# Substitutions in a minibinder against a Rhizobium phage tail assembly protein

The site on this phage tail assembly protein from Rhizobium leguminosarum posed a problem of mixed chemistry. Its largely helical surface placed nonpolar side chains and a tyrosine among charges of both signs, so a binder had to cover greasy patches while leaving polar groups either paired or open to water. Nothing was measured in a lab: structures were predicted, and each effect was judged from the computed interface.

Target sequence: MITYQLSKPVEHGGHTYQNLSFRAPETGDLIAAEQFKGQISQTVAMLAMMSDVPLPAFKRVPLRELYQIMELTKDFLGNALATTGD

Starting binder, 93 residues: SFLFNDSIPIEVTDEDIKALRSMLFALLKMGLLEDFLNLFTEEEAREIRRRMRSPEFQRFARRLLRGEPSEEDRRFLQFMLRMLRAAEERYQN

In silico complex, binder last:
Amino acid sequence: MITYQLSKPVEHGGHTYQNLSFRAPETGDLIAAEQFKGQISQTVAMLAMMSDVPLPAFKRVPLRELYQIMELTKDFLGNALATTGD
Amino acid sequence: SFLFNDSIPIEVTDEDIKALRSMLFALLKMGLLEDFLNLFTEEEAREIRRRMRSPEFQRFARRLLRGEPSEEDRRFLQFMLRMLRAAEERYQN
Repeated sequence: MITYQLSKPVEHGGHTYQNLSFRAPETGDLIAAEQFKGQISQTVAMLAMMSDVPLPAFKRVPLRELYQIMELTKDFLGNALATTGD
Repeated sequence: SFLFNDSIPIEVTDEDIKALRSMLFALLKMGLLEDFLNLFTEEEAREIRRRMRSPEFQRFARRLLRGEPSEEDRRFLQFMLRMLRAAEERYQN
């Protein structure tokens, strides 16, 4: 379990997301992510599912923090996305 | 283009440097460069690639990934921050 605190909360659907927890990815996450075009979109979909944050809410995470999250979760994502990124 | 106008100074804070290191890691070590460049026009992507291929940029990248950027790296940090800001605007739209 990897954790990350957003610098500012994200509001979506009456919920507030600030302290994110990422589990290791599962096969279903990989399959669902393959439906998105582009590696950034696939990565965002993976992270949203791994954190149980709705994709629309996760899309509001600032890009600079997305890169920080990607680096933090690199061992989870590197193994999983190597098979989907071409 | 404003993106490549090195004569316009911008301030680069320590927090910016941290974000730029993570961005550079994603682009170079996680294979996200081509997808990142899709946020830009073909002309913009071509110039970004040209700058990132230079030996000077490659030395800067190694220093930044180690967390040790030098004074000489100021223009590259500014360039990367302009890229990040442009990408943030285009990603949100």

Binder helix 1 initially ran along target Arg64, Tyr67, Glu71 and Lys74. Helix 2 met target Gln39, Ile40 and Met70, while helix 5 lay against target Leu63, Arg64 and Tyr67. In each round, a script made substitutions in the baseline, meaning the best design so far.

## Round 1: p.Leu81Phe and p.Gln92Phe

With p.Leu81Phe and p.Gln92Phe, predicted affinity fell, and the starting design remained the baseline. Both helix 5 positions only grazed the target before and after. Elsewhere, binder Tyr91 left target Leu63, and binder Glu88 lost its hydrogen bond to the target Arg64 backbone. These losses may have outweighed new packing by binder Ser22 and Leu84.

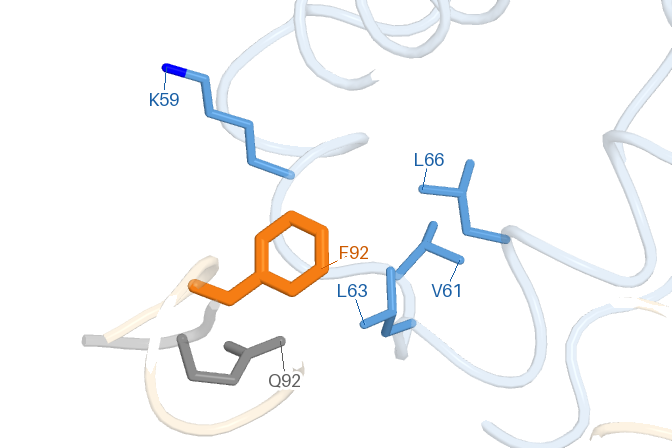
Binder p.Gln92Phe, with the old side chain in gray, the new in orange, and target Lys59, Val61, Leu63 and Leu66 in blue. Throughout, dashed lines are the polar contacts of just the one model drawn; the discussion ignores those that don't recur across predictions.

## Round 2: p.Ala19Leu and p.Tyr91Phe

Combining p.Ala19Leu with p.Tyr91Phe lowered predicted affinity sharply. Binder Ala19 in helix 1 had rested against target Arg64, and binder Tyr91 in helix 5 against target Leu63. The variant could not be placed reliably, so its contacts were unknown. Crowding by leucine or loss of the tyrosine hydroxyl could have been responsible.

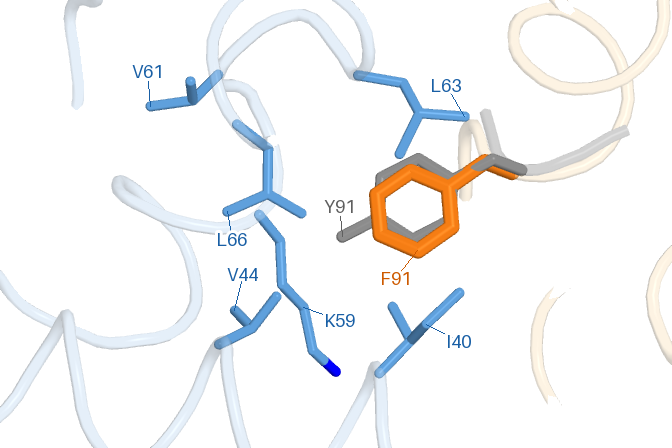
Binder p.Tyr91Phe with target residues including Lys59, Val61 and Leu63.

## Round 3: p.Leu32Phe and p.Thr41Ser

After p.Leu32Phe and p.Thr41Ser, predicted affinity rose, and both entered the baseline. In helix 2, binder Phe32 kept the leucine's contacts with target Gln39 and Met70 and also reached Ile40 and Thr43. Binder Ala19 lost its contact with target Arg64. The larger ring plausibly filled its partly nonpolar patch better. Binder loop position 41 had no lasting target contact in either form, although an indirect contribution remained possible.

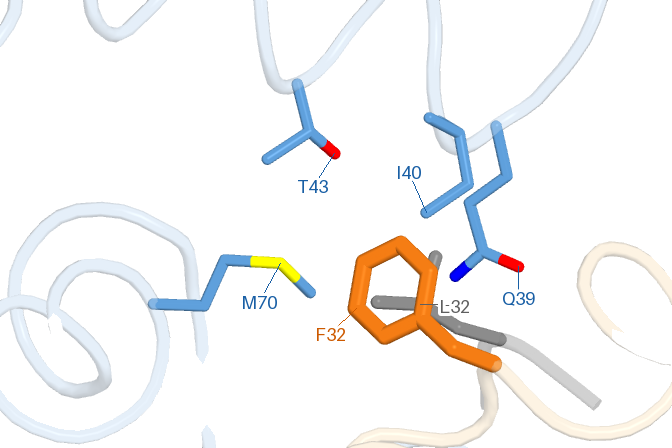
Binder p.Leu32Phe beside target Gln39, Ile40, Thr43 and Met70.

## Round 4: p.Lys18Glu and p.Phe36His

The pair p.Lys18Glu and p.Phe36His raised predicted affinity and was carried forward. Binder Phe36 in helix 2 had only brushed target Tyr67, whereas histidine packed against it and formed a hydrogen bond, as a ring bearing nitrogen can. Binder Ala19 regained target Arg64, and binder Leu27 reached target Tyr67.

In helix 1, binder Lys18 had skimmed target Gln68, and its replacement put a negative charge near target Glu71. That made histidine the likelier source of the gain, though neither substitution was tested alone.

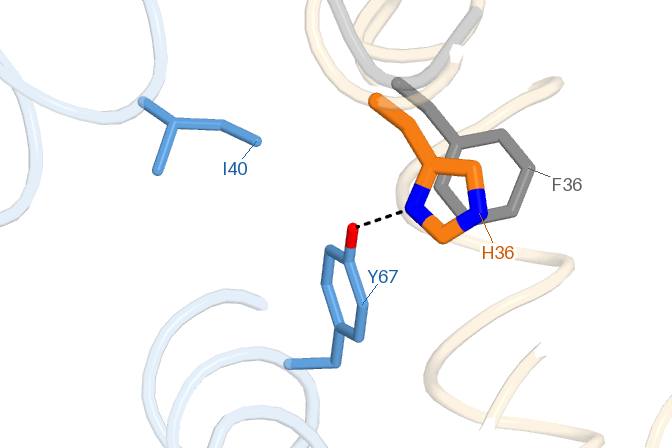
Binder p.Phe36His beside target Ile40 and Tyr67.

## Round 5: p.Ser22Asp and p.Leu81Ile

Introducing p.Ser22Asp and p.Leu81Ile brought a steep fall in predicted affinity. Binder Ser22 in helix 1 had nestled against target Tyr67 and Gln68 while hydrogen bonding to Glu71. Binder Leu81 had hardly reached target Arg64. No dependable complex emerged, but aspartate might have exchanged a hydrogen bond for repulsion between two acids.

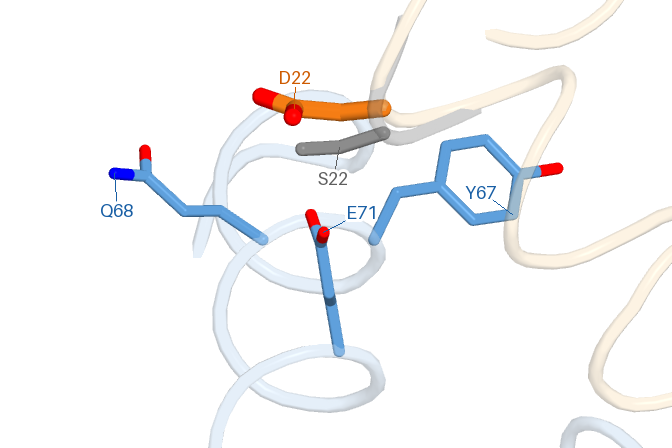
Binder p.Ser22Asp with target Tyr67, Gln68 and Glu71.

## Round 6: p.Met23Ile and p.Phe25Met

When p.Met23Ile and p.Phe25Met were made in helix 1, predicted affinity declined. Binder Ile23 still met target Tyr67, but binder Met25 touched only target Glu71, where phenylalanine had also covered Lys74. A broad ring may have spanned the carbon portions of those charged side chains better. Binder Ser22 also lost its packing against target Tyr67, and binder Glu88 its hydrogen bond to the target Arg64 backbone.

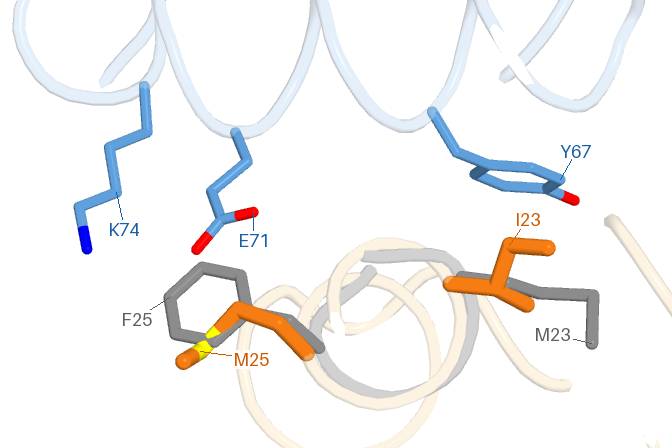
Binder p.Met23Ile and p.Phe25Met with target Tyr67, Glu71 and Lys74.

## Round 7: p.Asp35Asn and p.Leu84Phe

The variant carrying p.Asp35Asn and p.Leu84Phe had far lower predicted affinity. Binder Asp35 in helix 2 had hydrogen bonded to the backbone of target Gln39 and Ile40, at the start of a helix, where exposed amide groups often favor a negative charge. Neutral asparagine may have served less well. Alternatively, phenylalanine may have crowded target Arg64, where binder Leu84 had rested. The modelled arrangement was too uncertain to tell.

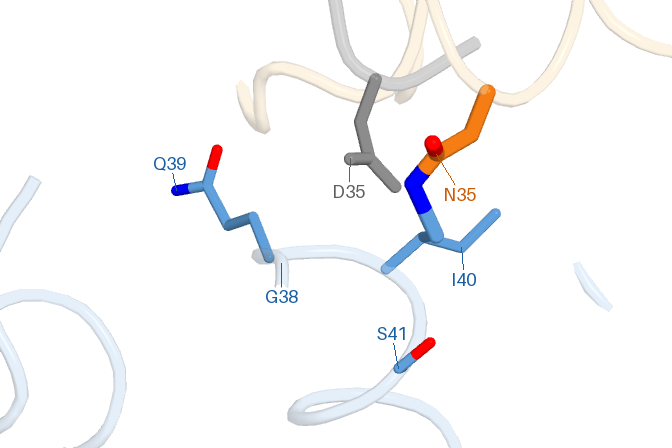
Binder p.Asp35Asn beside target Gly38, Gln39, Ile40 and Ser41.

## Round 8: p.Ser22Asp, p.Phe25Glu, p.Leu27Val and p.Ala87Val

Together, p.Ser22Asp, p.Phe25Glu, p.Leu27Val and p.Ala87Val cut predicted affinity greatly. Around target Glu71, binder position 22 lost its hydrogen bond, binder Glu25 replaced aromatic packing with a like charge, and binder Arg21 lost its salt bridge. This pattern suggested too much negative charge in one place. Binder Val27 also fell short of target Tyr67, and closer packing of binder Val87 against target Leu63 did not compensate.

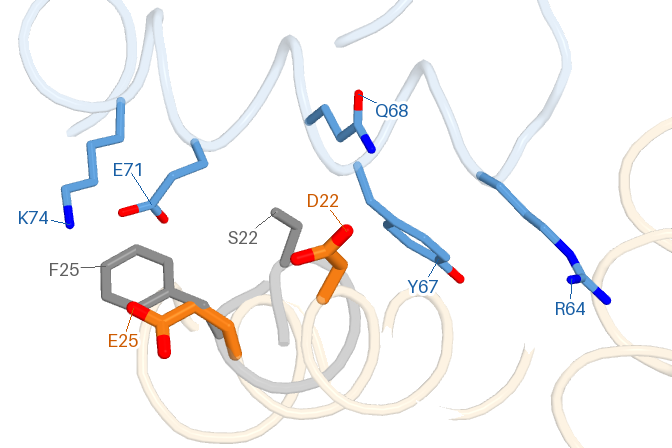
Binder p.Ser22Asp and p.Phe25Glu with target Arg64, Tyr67, Gln68, Glu71 and Lys74.

## Round 9: p.Arg21Ser and p.Leu81Ala

Following p.Arg21Ser and p.Leu81Ala, predicted affinity dropped far below the baseline. The new complex was too uncertain to interpret. Binder Arg21 in helix 1 had formed a salt bridge with target Glu71, which a short, neutral serine could not reproduce. Binder Leu81 had only skirted target Arg64, but trimming it might have disturbed the binder's own packing.

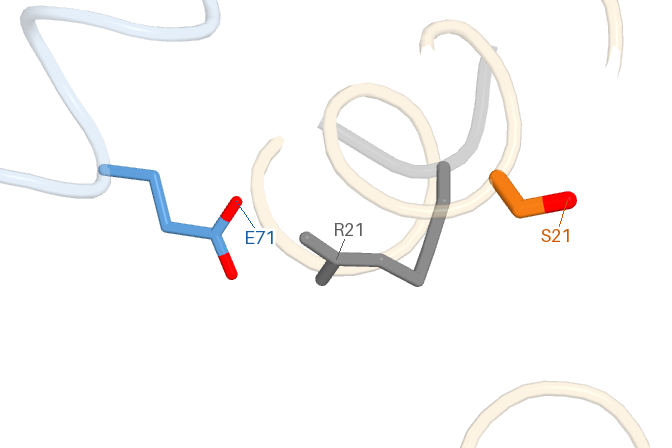
Binder p.Arg21Ser near target Glu71, with the variant overlaid on the baseline pose.

## Round 10: p.Ser22Tyr, p.Ala26Tyr, p.Leu81Tyr and p.Glu88Ile

The set p.Ser22Tyr, p.Ala26Tyr, p.Leu81Tyr and p.Glu88Ile produced a large fall in predicted affinity, with no trustworthy placement. Binder Ser22 and Ala26 had sat against target Tyr67, probably leaving little room for rings, while position 81 had been peripheral. In helix 5, isoleucine removed the charge with which binder Glu88 had formed a salt bridge to target Arg64.

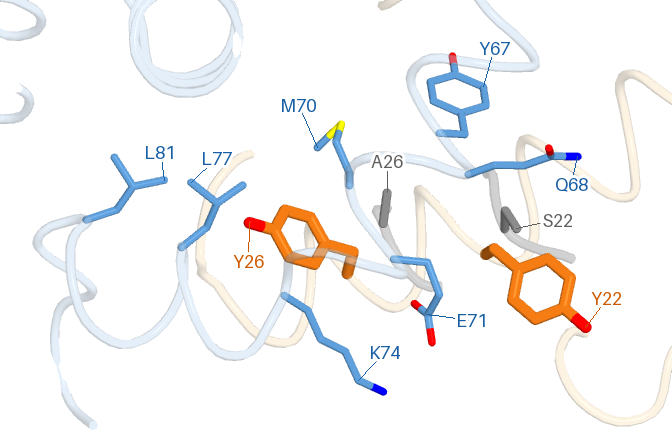
Binder p.Ser22Tyr and p.Ala26Tyr with target residues including Tyr67, Gln68, Met70 and Glu71.

## Round 11: p.Leu84Trp and p.Arg85His

With p.Leu84Trp and p.Arg85His in helix 5, predicted affinity fell heavily. Binder Leu84 had lain against target Arg64, and binder Arg85 had held a positive charge near that same residue. Histidine should have eased the repulsion, so the bulk of tryptophan was the more plausible problem, although no reliable geometry supported this inference.

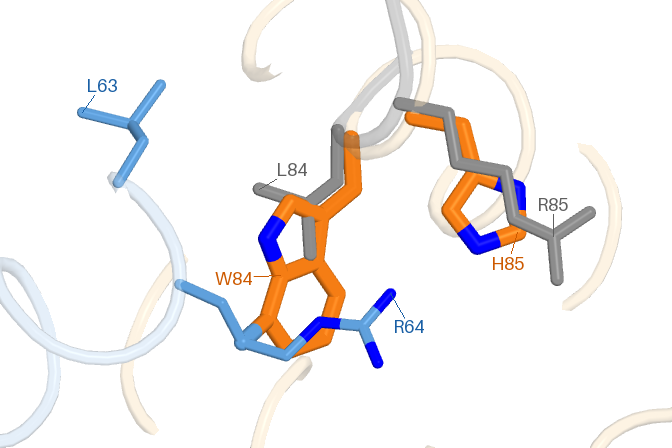
Binder p.Leu84Trp and p.Arg85His beside target Leu63 and Arg64.

## Round 12: p.Leu28Tyr and p.Leu39Phe

Making p.Leu28Tyr and p.Leu39Phe left predicted affinity essentially unchanged, and the baseline was retained. In helix 2, binder Leu39 had scarcely met target Leu63, whereas phenylalanine packed against both Ile40 and Leu63. In helix 1, binder position 28 made no persistent target contact in either form, and neighboring Leu27 lost target Tyr67. The gain and loss may have cancelled, or both may have mattered little.

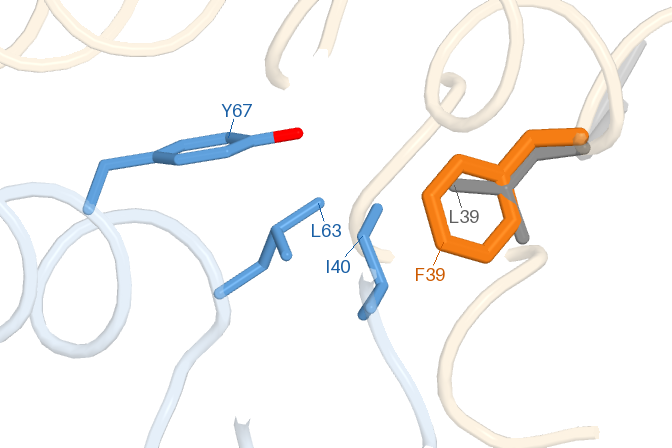
Binder p.Leu39Phe with target Ile40, Leu63 and Tyr67.

## Round 13: p.Asp35Glu, p.Ala87Ser, p.Glu88Asp and p.Tyr91Glu

Under p.Asp35Glu, p.Ala87Ser, p.Glu88Asp and p.Tyr91Glu, predicted affinity plunged, and the binder's position was unresolved. Swapping the acids preserved charge but altered reach, possibly breaking the bonds from binder Asp35 to the target Gln39 and Ile40 backbone and from binder Glu88 to target Arg64. The other substitutions added polarity near nonpolar target Leu63, which binder Tyr91 had covered and Ala87 had grazed.

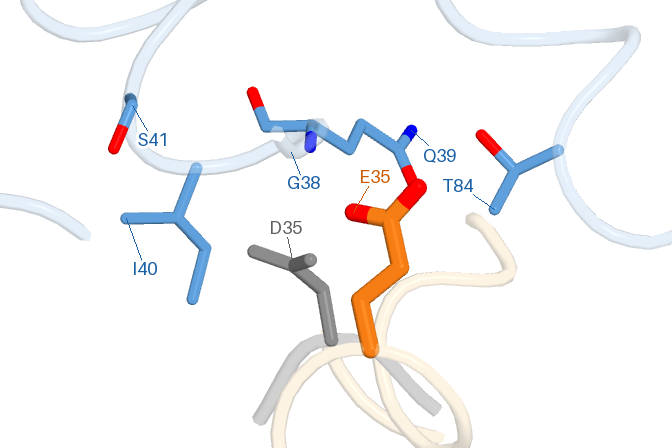
Binder p.Asp35Glu overlaid on the baseline pose, with target residues including Gly38, Gln39 and Ile40.

## Round 14: p.Ser22Arg, p.Phe25Lys, p.Phe32Ser and p.Arg85Glu

Applying p.Ser22Arg, p.Phe25Lys, p.Phe32Ser and p.Arg85Glu reduced predicted affinity severely and gave no credible complex. The new charges looked complementary, with binder positions 22 and 25 near target Glu71 and binder position 85 near target Arg64. However, the binder gave up a compact serine and two rings, including the one spanning target Gln39, Ile40, Thr43 and Met70. Charge matching apparently could not replace that fit.

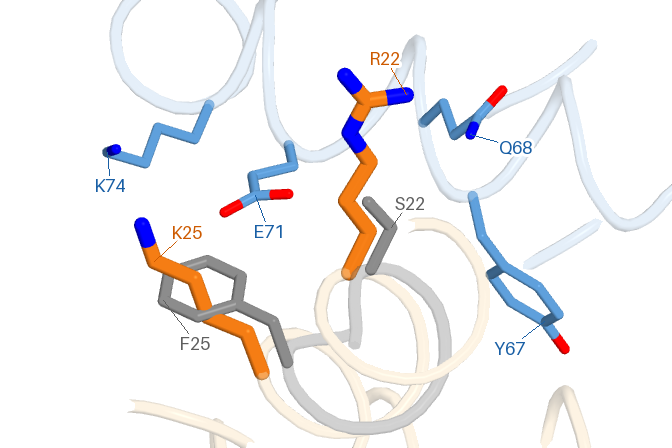
Binder p.Ser22Arg and p.Phe25Lys overlaid on the baseline pose, with target Tyr67, Gln68, Glu71 and Lys74.

## Round 15: p.Phe25Leu and p.Leu84His

The substitutions p.Phe25Leu and p.Leu84His sent predicted affinity sharply down. New contacts could not be assigned with confidence. Leucine may have covered target Glu71 and Lys74 less fully than binder Phe25 had, while polar histidine may have been a poor replacement for binder Leu84 against target Arg64.

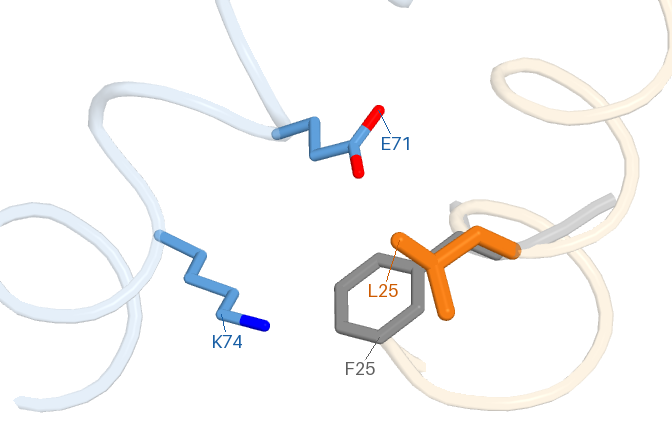
Binder p.Phe25Leu beside target Glu71 and Lys74.

## Round 16: p.Leu39Phe, p.Phe76Tyr, p.Arg85Asn and p.Gln92Asn

With p.Leu39Phe, p.Phe76Tyr, p.Arg85Asn and p.Gln92Asn, predicted affinity rose, and all four joined the baseline. Binder Asn85 replaced a like charge beside target Arg64 with a hydrogen bond to it. Binder Phe39 again reached target Ile40 and Leu63, and binder Gly31 gained a backbone hydrogen bond to target Gln39. Neither Tyr76 nor Asn92 in binder helix 5 held a consistent target contact.

Because p.Leu39Phe had been part of a neutral pair in round 12, relief of repulsion at position 85 was an attractive explanation, but no variant isolated it.

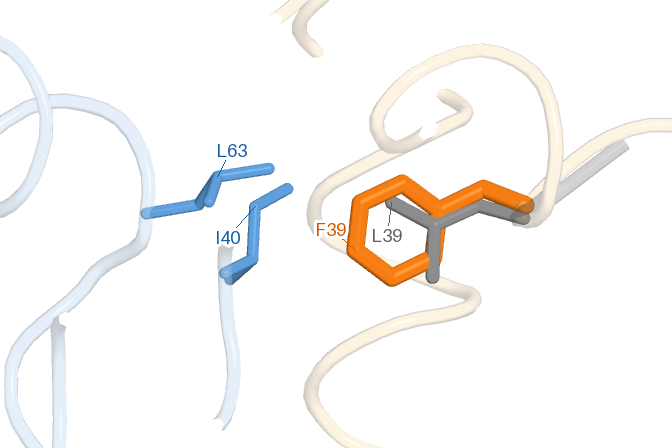
Binder p.Leu39Phe beside target Ile40 and Leu63.

## Round 17: p.Ser22Lys and p.Ala26His

Pairing p.Ser22Lys with p.Ala26His made predicted affinity fall steeply. Binder Lys22 touched target Gln68 and Glu71 but lacked the serine's hydrogen bond and its contact with target Tyr67. Binder His26 extended beyond target Tyr67 to Met70 and Glu71. Meanwhile, binder Phe25 lost target Glu71, and binder Met30 lost target Met70 and Lys74. The larger residues seemed to displace their neighbors, a cost that new backbone hydrogen bonds involving binder Met30 and Asn92 did not offset.

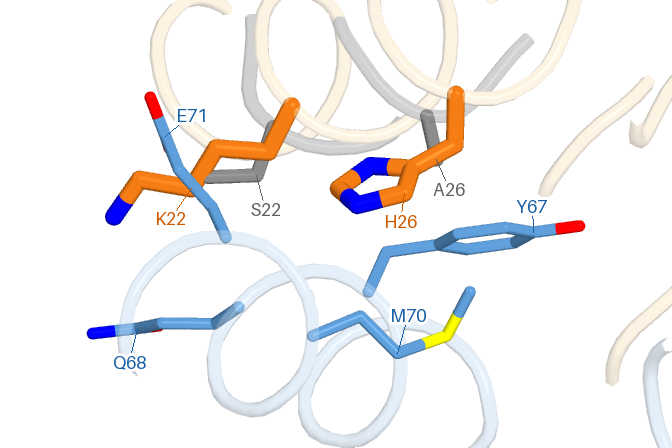
Binder p.Ser22Lys and p.Ala26His with target Tyr67, Gln68, Met70 and Glu71.

## The resulting design

The best design came from round 16, with a confidently modelled interface and predicted affinity far above the start. It carried p.Lys18Glu, p.Leu32Phe, p.Phe36His, p.Leu39Phe, p.Thr41Ser, p.Phe76Tyr, p.Arg85Asn and p.Gln92Asn.

Final sequence: SFLFNDSIPIEVTDEDIEALRSMLFALLKMGFLEDHLNFFSEEEAREIRRRMRSPEFQRFARRLLRGEPSEEDRRYLQFMLRMLNAAEERYNN

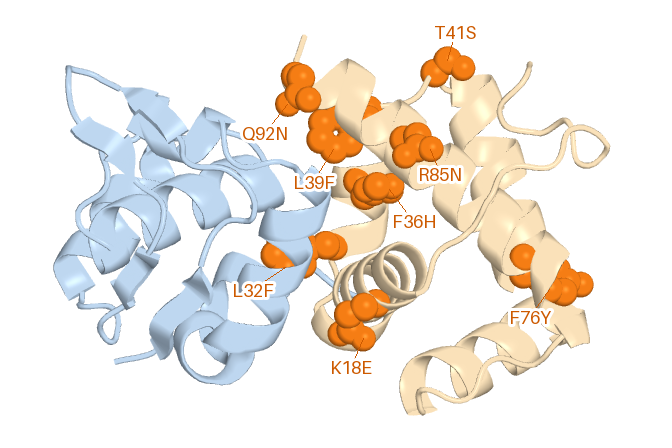
The whole final complex, with the target in pale blue, the binder in pale orange, and side chains differing from the start as orange spheres.

## What the predictions favored

Substitutions always came in groups, so preferences at single positions remained inferences. On binder helix 1, the predictions favored small residues at positions 22 and 26 against target Tyr67, with serine at 22 hydrogen bonding to target Glu71. Around them, binder Arg21 and Asp16 paired with target Glu71 and Arg64 respectively, while binder Phe25 and Met30 supplied broad packing across target Met70, Glu71 and Lys74.

On helix 2, they favored aromatic bulk at binder position 32, a short acid at 35 for the target Gln39 and Ile40 backbone, and a hydrogen-bonding ring at 36 for target Tyr67. Phenylalanine was accommodated at binder position 39. On helix 5, the preferred binder surrounded target Arg64 with moderately sized Leu84, neutral Asn85 and acidic Glu88, and laid its Tyr91 against target Leu63.

The predictions disfavored variants with large or charged residues at binder position 22, bulk at 26, additional acid facing target Glu71 from 22 or 25, rings at 84, or loss of the rings at 25 and 32. Variants replacing binder Arg21, Asp35, Glu88 or Tyr91 also fared poorly, as did every one that replaced binder Leu81, whose marginal target contact did not explain the pattern.